Scientist: The target is a putative pterin-4-alpha-carbinolamine dehydratase from Nonomuraea, and the binder is a nanobody. Here are the sequences, each numbered straight along the chain.
Target: MSEWKQEGEEIRRTVTAPDFPTAIRIVDEIAVKAEELNHHPDIDIRWRTLHLTLTTHDAGGLTDLDHQLAAIIDDIARKHGA
Starting nanobody: QVQLVESGGRLVQTGGSLRLSCAASGDTISNYNVGWFRQAPGKEREFVAAIFWSDGDTYYADSVAGRFTISRDNAKNTVALQMNSLKPEDTAIYYCAAEDPGSKAGEYQYWGQGTQVTVSS

In silico complex, binder last:
């Protein structure tokens, strides 16, 4: 979780990819896993930089799924050179 | 409803290896996203590794990547965690957990009782 910063009831991270197509591939892989977990980040795409936010709205804060998806996102980013 | 039982936790020395097993009953383990989590005394439970039901893709926390391997054996209805190059920081109770991909709960629903792993200096 070292790349994620807690801001109230949310955690946020910025991911900068080597180029725009790679940023999109990262988003696509996140989307597949998020859908399977039925747990989705907010994603803001600025060229090759991703701003990601995680929380569990129904719980009013952070849950094990937020932390799991954060770690999965970190692994996806690492695998793509980001 | 799936029930999960972890086994294999024990005392090992730094640099050693250990294999944990998560046996499922009551349902087929490959229908679930399965994760390993761990909790050390005085710390929050943290994610270790996951294997996804649909494609068998695996994901690892940065702290264990390259050292741990999660795998699924559908014939035995088990998920395993192979832990190599163990460090004292890996000392924790390890939990197997399952998430039903069709669930809208936003949490892992099924948890094992945990198995203690202790890594000595």
């Amino acid at each position: 979780m070292s790349e994620w910063k807690q801001e109230g009831e949310e955690i946020r991270r910025t991911v900068t990819a080597p180029d725009f197509p790679t940023a999109i591939r990262i988003v696509d892989e996140i989307a597949v896993k998020a859908e399977e977990l039925n747990h989705h980040p907010d994603i803001d795409i600025r060229w090759r930089t991703l701003h990601l936010t995680l929380t569990t709205h129904d719980a009013g804060g952070l849950t094990d799924l937020d932390h799991q998806l954060a770690a999965i996102i970190d692994d996806i980013a690492r695998k793509h050179g980001a | 409803q799936v029930q999960l039982v972890e086994s294999g936790g024990r005392l090992v020395q730094t640099g050693g290896s250990l294999r944990l097993s998560c046996a499922a009953s009551g349902d087929t383990i490959s229908n679930y996203n399965v994760g390993w989590f761990r909790q050390a005394p005085g710390k929050e439970r943290e994610f270790v590794a996951a294997i996804f039901w649909s494609d068998g893709d695996t994901y690892y926390a940065d702290s264990v990547a390259g050292r741990f391997t999660i795998s699924r054996d559908n014939a035995k209805n088990t998920v395993a965690l192979q832990m190599n190059s163990l460090k004292p920081e890996d000392t924790a109770i390890y939990y197997c957990a399952a998430e039903d991909p069709g669930s809208k709960a936003g949490e892992y629903q099924y948890w094992g009782q945990g198995t203690q792993v202790t890594v000595s200096s």
How does the starting design sit?

Colleague: Two target helices carry most of the contact. On the first, the target's Lys33, Glu36 and Leu37 face CDR1 and CDR2, the binder's first two variable loops. Phe52 packs there, Asp55 and Asp57 form salt bridges with Lys33, and the Asn33 side chain hydrogen-bonds to the backbone of Glu36. On the second, Tyr59 reaches target Ile72 and Asp75, while Tyr108 in CDR3, the third loop, packs on Leu65 and Gln68. Framework Arg45 pairs with target Asp64. The structures and the effects on binding are all computed estimates, and no experiment has tested them.

Scientist: The first candidate carries F52A, in CDR2. What happens?

Colleague: The mutation is predicted to be harmful. Phe52 packs on target Lys33, Glu36, Leu37 and Ile72, and with Ala52 the model finds no reliable placement for the binder. Alanine is probably too small to fill that space. Phe52 stays.

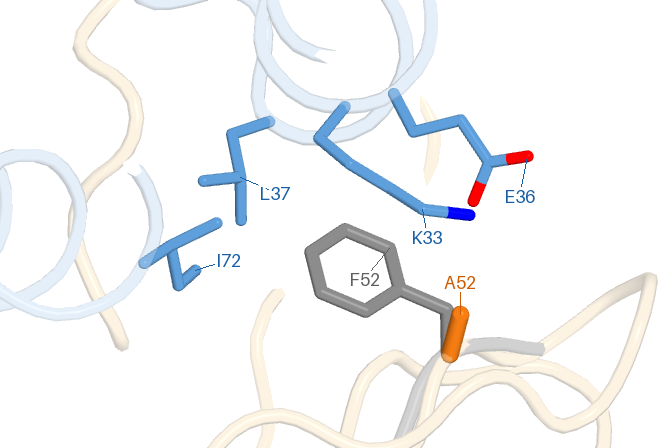
F52A, with the old side chain in gray, the new one in orange and target residues Lys33, Glu36, Leu37 and Ile72 in blue. Here and below, any dashes link polar atoms that lie close in one sampled model; some don't hold up in repeat predictions, and the text doesn't count them.

Scientist: And D55G, nearby in the same loop?

Colleague: That is predicted to be deleterious, so Asp55 stays too. Its salt bridge with target Lys33 goes, since glycine has no side chain to carry a charge, and the modeled pose becomes unreliable. Losing that charge pair likely outweighs any relief from Asp55 sitting near the acidic Glu36.

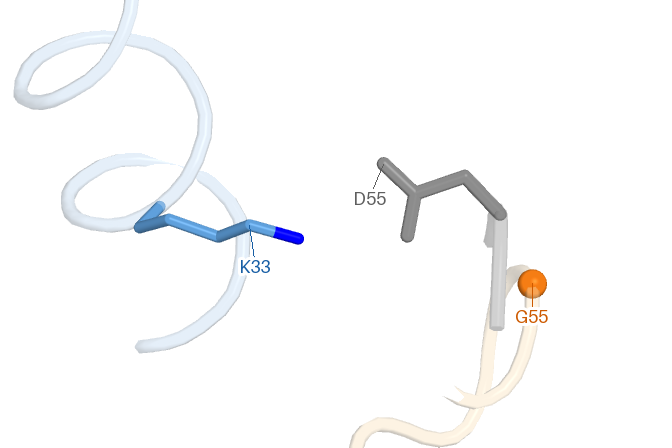
D55G beside target residue Lys33.

Scientist: Next is A50L, at the start of CDR2.

Colleague: It is predicted to be neutral, and the working design is unchanged. Ala50 only grazes target Gln68. Leu50 packs on target Arg78, but the whole binder shifts to a different pose, so the contacts can't be compared one for one and don't explain the tie.

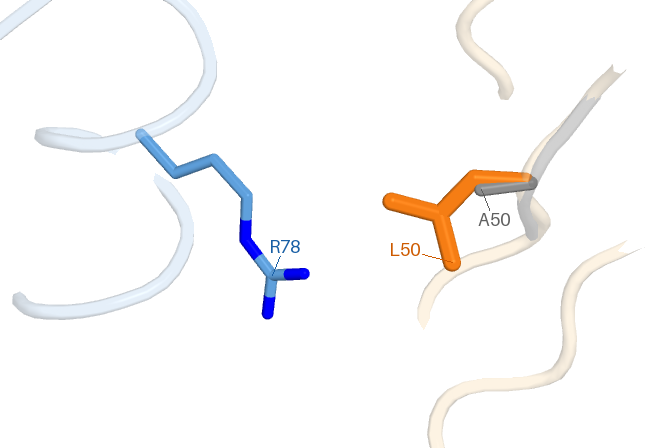
A50L near target residue Arg78, with the old binder laid onto the new pose.

Scientist: Now a candidate with four CDR3 mutations, P101A/S103M/G106Q/Y108F.

Colleague: Together they are predicted to be harmful, and none is carried forward. In the working design, the backbone of Ser103 hydrogen-bonds to target Asn38, and Tyr108 both packs on Leu65 and Gln68 and hydrogen-bonds to Gln68. Pro101 and Gly106 make only light contact. The variant has no trustworthy pose. Phe108 can't make the hydroxyl's hydrogen bond, which may contribute, but the four changes aren't separated.

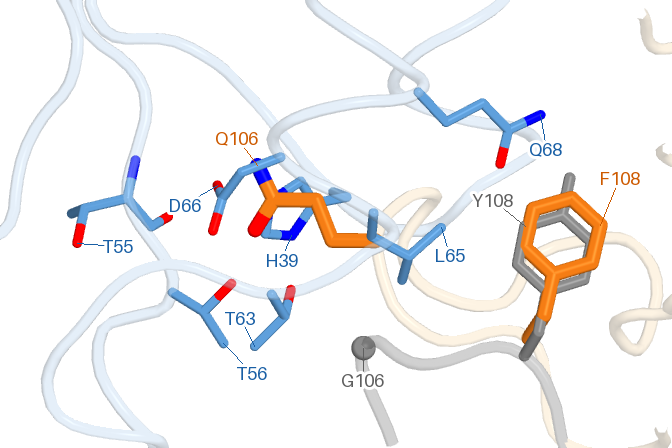
Y108F and G106Q laid onto the earlier pose, with target residues including Thr63, Leu65 and Gln68.

Scientist: A50L comes back in another group: A50L/S54K/S103I/E107R.

Colleague: This combination is predicted to be beneficial, and all four mutations enter the working design. Leu50 now packs on target Ile72, a greasy match. Lys54, Ile103 and Arg107 show no lasting contact, and Ser54's hydrogen bond to Glu36 is gone. Elsewhere, the Lys104 side chain gains a hydrogen bond to the backbone of Glu35, while Tyr59 and Tyr60 each lose one. Since A50L alone is neutral, the gain can't be pinned on it, and the contacts don't say which partner matters.

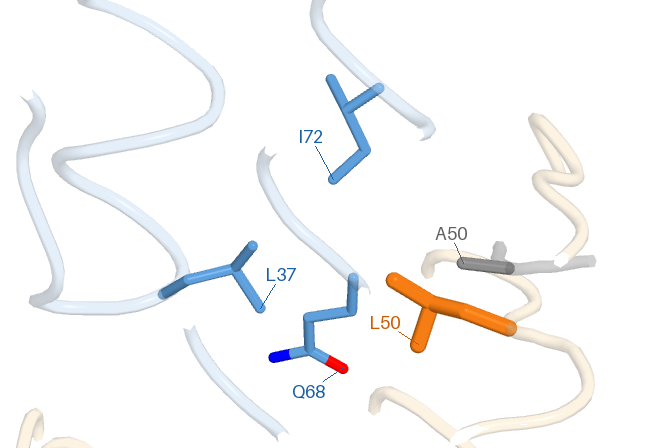
A50L with target residues Leu37, Gln68 and Ile72.

Scientist: On that new background, what about D55P/E99L/K104E/Y108F?

Colleague: The set is predicted to be strongly deleterious, and the working design keeps its residues. At stake are Asp55's salt bridge with Lys33, Lys104's hydrogen bonds near Glu35 and Asn38, and Tyr108's contacts with Gln68. Glu99 merely grazes Glu36. No dependable pose remains. Proline at 55 removes the same charge as D55G did, a likely part of the problem, though the blame can't be divided.

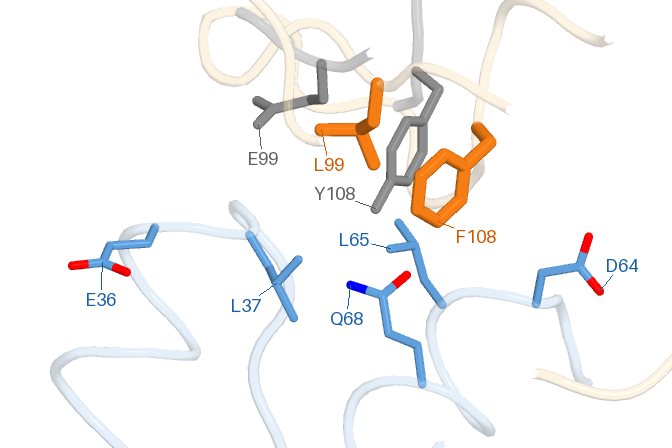
Y108F and E99L with target residues Glu36, Leu37, Asp64, Leu65 and Gln68.

Scientist: Then L50A/W53R/A105E/G106P, which spans CDR2 and CDR3.

Colleague: Predicted to be harmful as a group, so it is set aside. Ala50 loses the packing on Ile72, and Arg53 lacks Trp53's hydrogen bond to Glu36. Glu105 finds no stable partner. Pro106 does pack on target Leu65, where Gly106 made only light contact, yet that doesn't rescue the candidate. The shorter side chain at 50 may cost greasy contact, but nothing here isolates it.

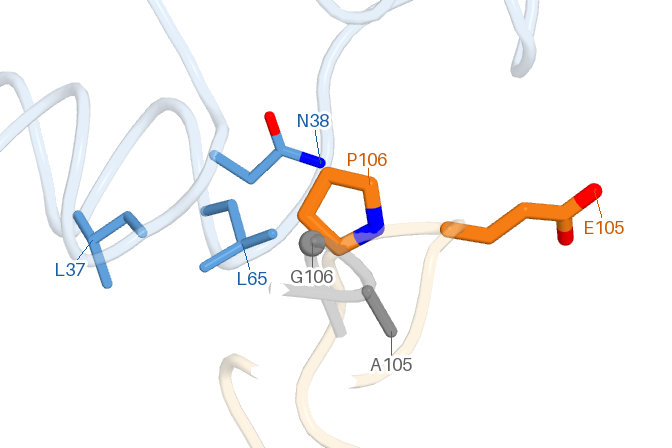
G106P and A105E with target residues Leu37, Asn38 and Leu65.

Scientist: Does G106P on its own tell us more?

Colleague: It does: alone, it is predicted to be strongly harmful, and Gly106 remains. Gly106 lies lightly against Leu37, Asn38 and Leu65, and the proline variant has no reliable pose. Proline is rigid where glycine is flexible, so the loop probably can't keep the shape it needs.

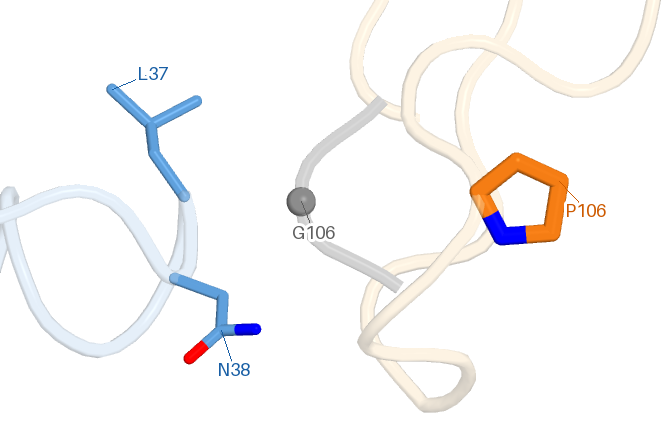
G106P laid onto the earlier pose, with target residues Leu37 and Asn38.

Scientist: E99L alone, then, in CDR3?

Colleague: By itself it is predicted to be harmless, with no real change either way, so Glu99 stays for now. Leu99 brushes Glu36, Leu37 and Leu65, where Glu99 touched only Glu36. Leu50 gains packing on Gln68, but Trp53 and Lys104 each lose a hydrogen bond. Those gains and losses may roughly cancel.

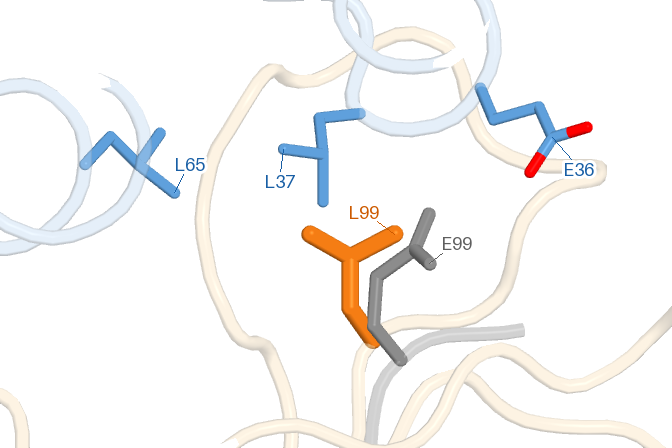
E99L with target residues Glu36, Leu37 and Leu65.

Scientist: Position 52 again, this time F52M.

Colleague: This one is predicted to be helpful, and Met52 joins the working design. It packs on Glu36 and Leu37 but gives up Phe52's contacts with Lys33 and Ile72. Meanwhile Asn33 regains its hydrogen bond to the backbone of Glu36 and its packing on Leu37, and Leu50 packs on Gln68. Trp53 and Lys104 lose hydrogen bonds. A flexible, unbranched side chain may let its neighbors settle better than a bulky ring does.

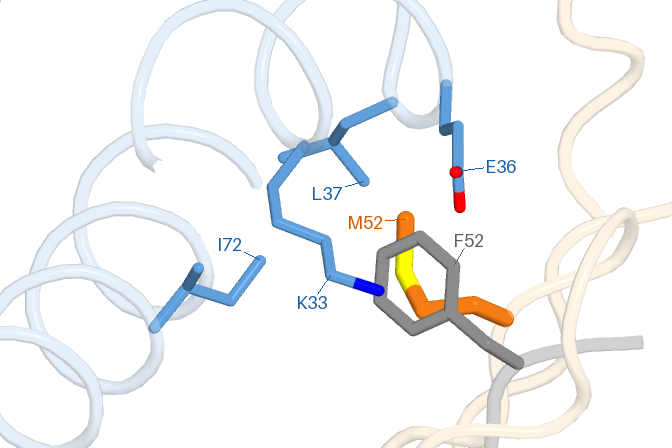
F52M with target residues Lys33, Glu36, Leu37 and Ile72.

Scientist: Asn33 is in CDR1. What does N33I do?

Colleague: It is predicted to be strongly deleterious, so Asn33 stays. Its side chain hydrogen-bonds to the backbone of Glu36 and packs on Leu37, while Ile33 only skims both residues. Isoleucine can't form that hydrogen bond, which likely explains much of the loss. Contacts from Trp53, Lys54 and Glu99 disappear as well.

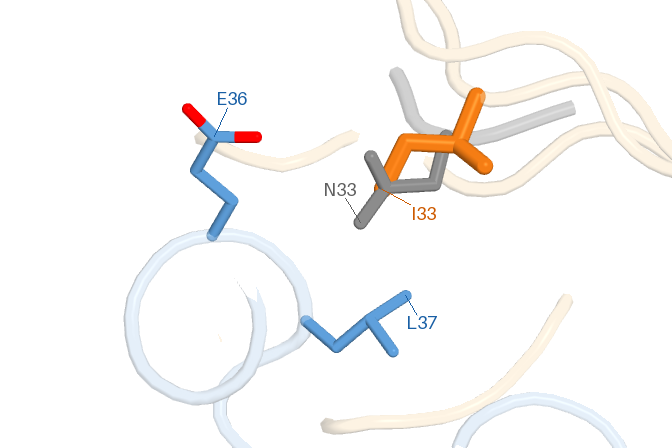
N33I with target residues Glu36 and Leu37.

Scientist: Back to 99, with E99S.

Colleague: Predicted to be harmful, and not kept. In the current pose Glu99 packs on target Leu65, and the smaller Ser99 hardly reaches it. A new hydrogen bond from the backbone of Gly106 to Thr63 doesn't make up for that. Serine is probably too short and polar for this greasy spot.

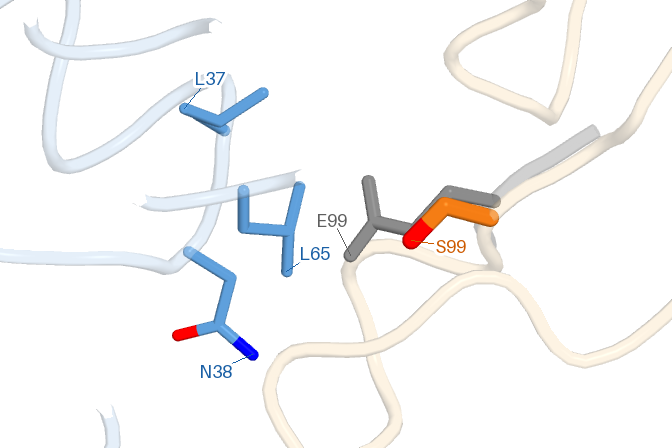
E99S with target residues Leu37, Asn38 and Leu65.

Scientist: Would N33L fare differently from isoleucine?

Colleague: No, it too is predicted to be strongly harmful, and Asn33 remains. Leu33 keeps the packing on Leu37 but not the hydrogen bond to the backbone of Glu36. With both greasy replacements failing in the predictions, the polar group appears to matter more than the packing.

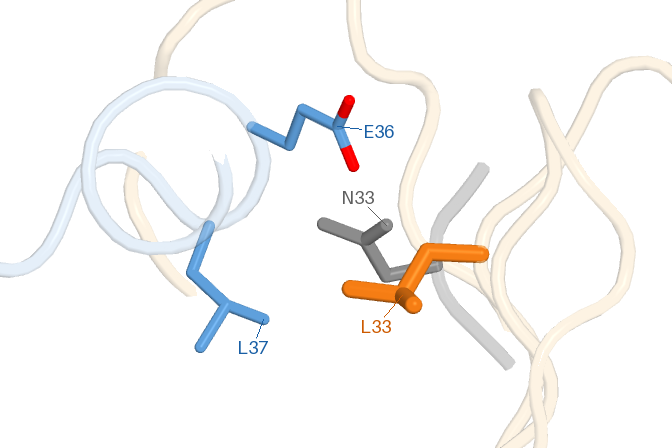
N33L with target residues Glu36 and Leu37.

Scientist: What about Y59R, at the far end of CDR2?

Colleague: It is predicted to be strongly deleterious, and Tyr59 stays. Tyr59 packs on target Lys33, Ile72 and Asp75, and the arginine variant gives no pose worth reading. A positive charge near Lys33 is likely unwelcome, and the aromatic ring is gone.

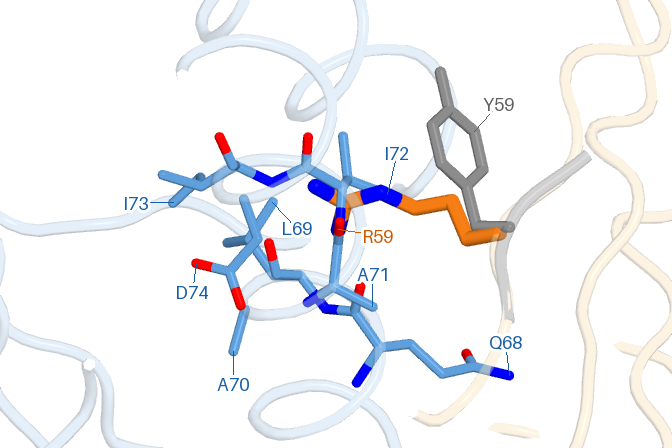
Y59R laid onto the earlier pose, with target residues including Gln68, Ile72 and Asp74.

Scientist: And Y59L inside a group, K54R/Y59L/E99D/G106S?

Colleague: The group is predicted to be strongly harmful, and nothing is adopted. Lys54's packing on Glu36, Tyr59's on the second helix and Glu99's on Leu65 are all in play, and none can be traced in an unreliable model. Leucine lacks the aromatic ring, which may hurt, but the four mutations can't be told apart.

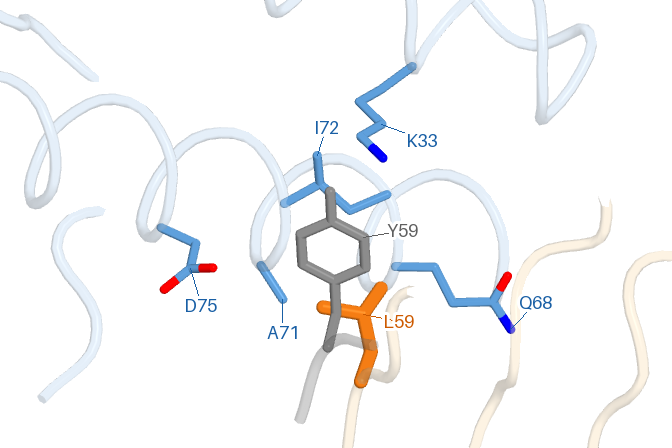
Y59L with target residues Lys33, Gln68, Ala71, Ile72 and Asp75.

Scientist: Y59F keeps the ring and drops only the hydroxyl.

Colleague: That is predicted to be neutral, and the working design keeps tyrosine. Phe59 packs on the same Lys33, Ile72 and Asp75, and Asp57 also packs on Lys33. The ring seems to do the work here, with the hydroxyl dispensable.

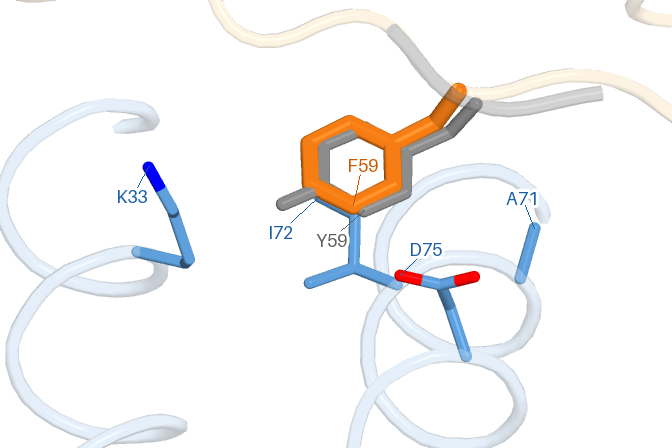
Y59F with target residues Lys33, Ala71, Ile72 and Asp75.

Scientist: E99L again, now that Met52 is in place?

Colleague: This time it is predicted to be beneficial, and Leu99 is carried forward. Glu99 packed on Leu65, whereas Leu99 packs on Leu37, although Asn33 loses its own packing there. Pairing two greasy side chains is a plausible reason. The same mutation was neutral alongside Phe52, so its value seems to depend on its surroundings.

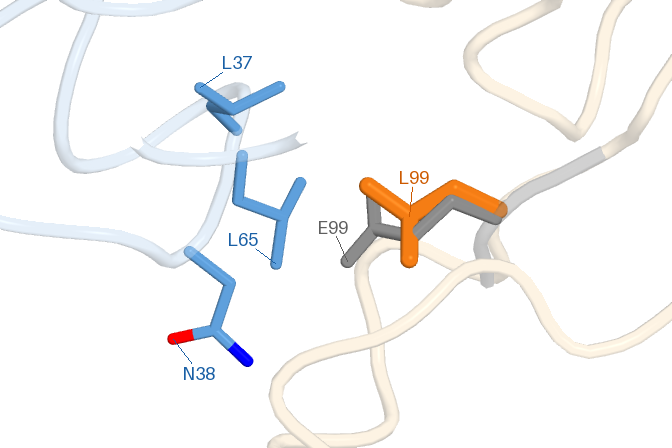
E99L with target residues Leu37, Asn38 and Leu65.

Scientist: The next candidate changes four CDR2 residues, L50A/M52F/W53R/K54S.

Colleague: Predicted to be deleterious together, so all four are dropped. Phe52 recovers its broad packing on Lys33, Glu36, Leu37 and Ile72, and Ser54 hydrogen-bonds to Glu36. Against that, Ala50 barely meets Gln68, and Arg53 loses Trp53's hydrogen bond to the backbone of Glu36. The lost contacts may outweigh the regained ones, but no single change can be blamed.

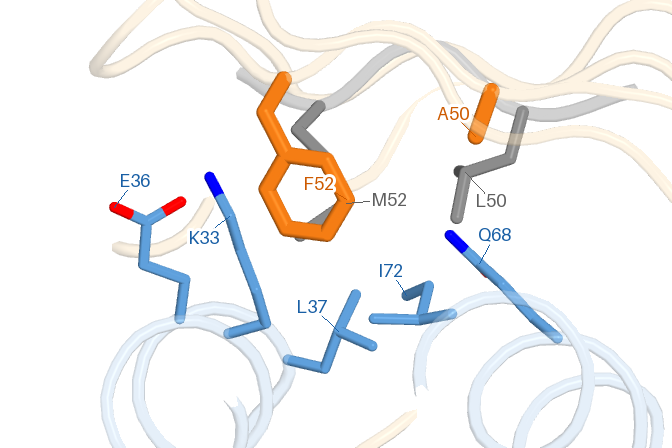
M52F and L50A with target residues Lys33, Glu36, Leu37, Gln68 and Ile72.

Scientist: And M52L?

Colleague: It is predicted to be helpful, and Leu52 replaces Met52. The contacts don't explain why: Leu52 packs only on Glu36, while Met52 also packed on Leu37. A compact greasy side chain may simply fit this spot well.

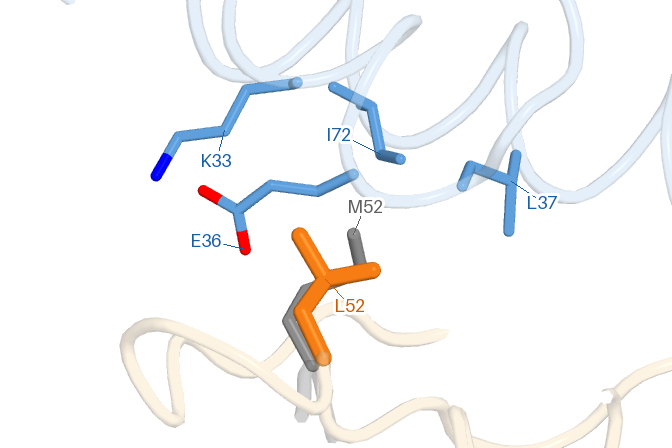
M52L with target residues Lys33, Glu36, Leu37 and Ile72.

Scientist: So where does the working design end up?

Colleague: It is the best design overall, carrying A50L/F52L/S54K/E99L/S103I/E107R, and it is predicted to be a large improvement on the start.
Final nanobody: QVQLVESGGRLVQTGGSLRLSCAASGDTISNYNVGWFRQAPGKEREFVALILWKDGDTYYADSVAGRFTISRDNAKNTVALQMNSLKPEDTAIYYCAALDPGIKAGRYQYWGQGTQVTVSS

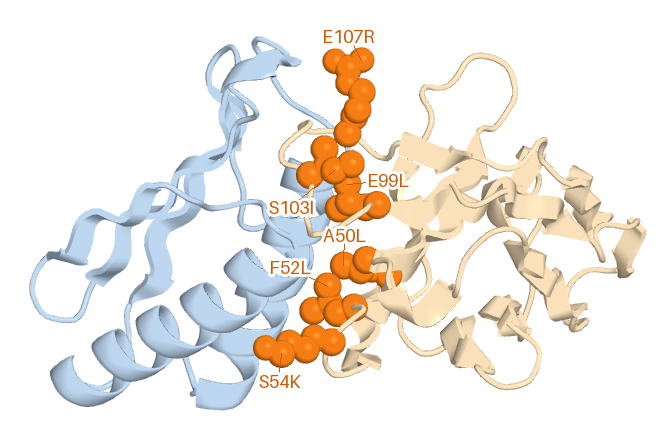
The whole final complex, with the target in pale blue, the binder in pale orange and the side chains that differ from the start as orange spheres.

Scientist: What does this target want from a binder?

Colleague: The predictions favor a polar side chain at 33 that can hydrogen-bond to the backbone of Glu36; isoleucine and leucine both fail there. Position 52 wants a mid-sized greasy residue, with leucine ahead of methionine, methionine ahead of phenylalanine, and alanine too small. Position 55 favors an acid facing Lys33, and 59 an aromatic ring, where tyrosine and phenylalanine do equally well and arginine does badly.

In CDR3, leucine at 99 helps once 52 is no longer phenylalanine, while serine hurts. Glycine at 106 should not become proline. Other advice is less certain. Leu50, Trp53 and Tyr108 make sensible contacts, but their replacements L50A, W53R and Y108F appear only in harmful groups. Likewise, S54K, S103I and E107R arrive together, so their separate worth is unknown. Arg45's salt bridge with Asp64 is present at start and finish but never tested. Above all, more contacts don't guarantee a better prediction, as position 52 shows.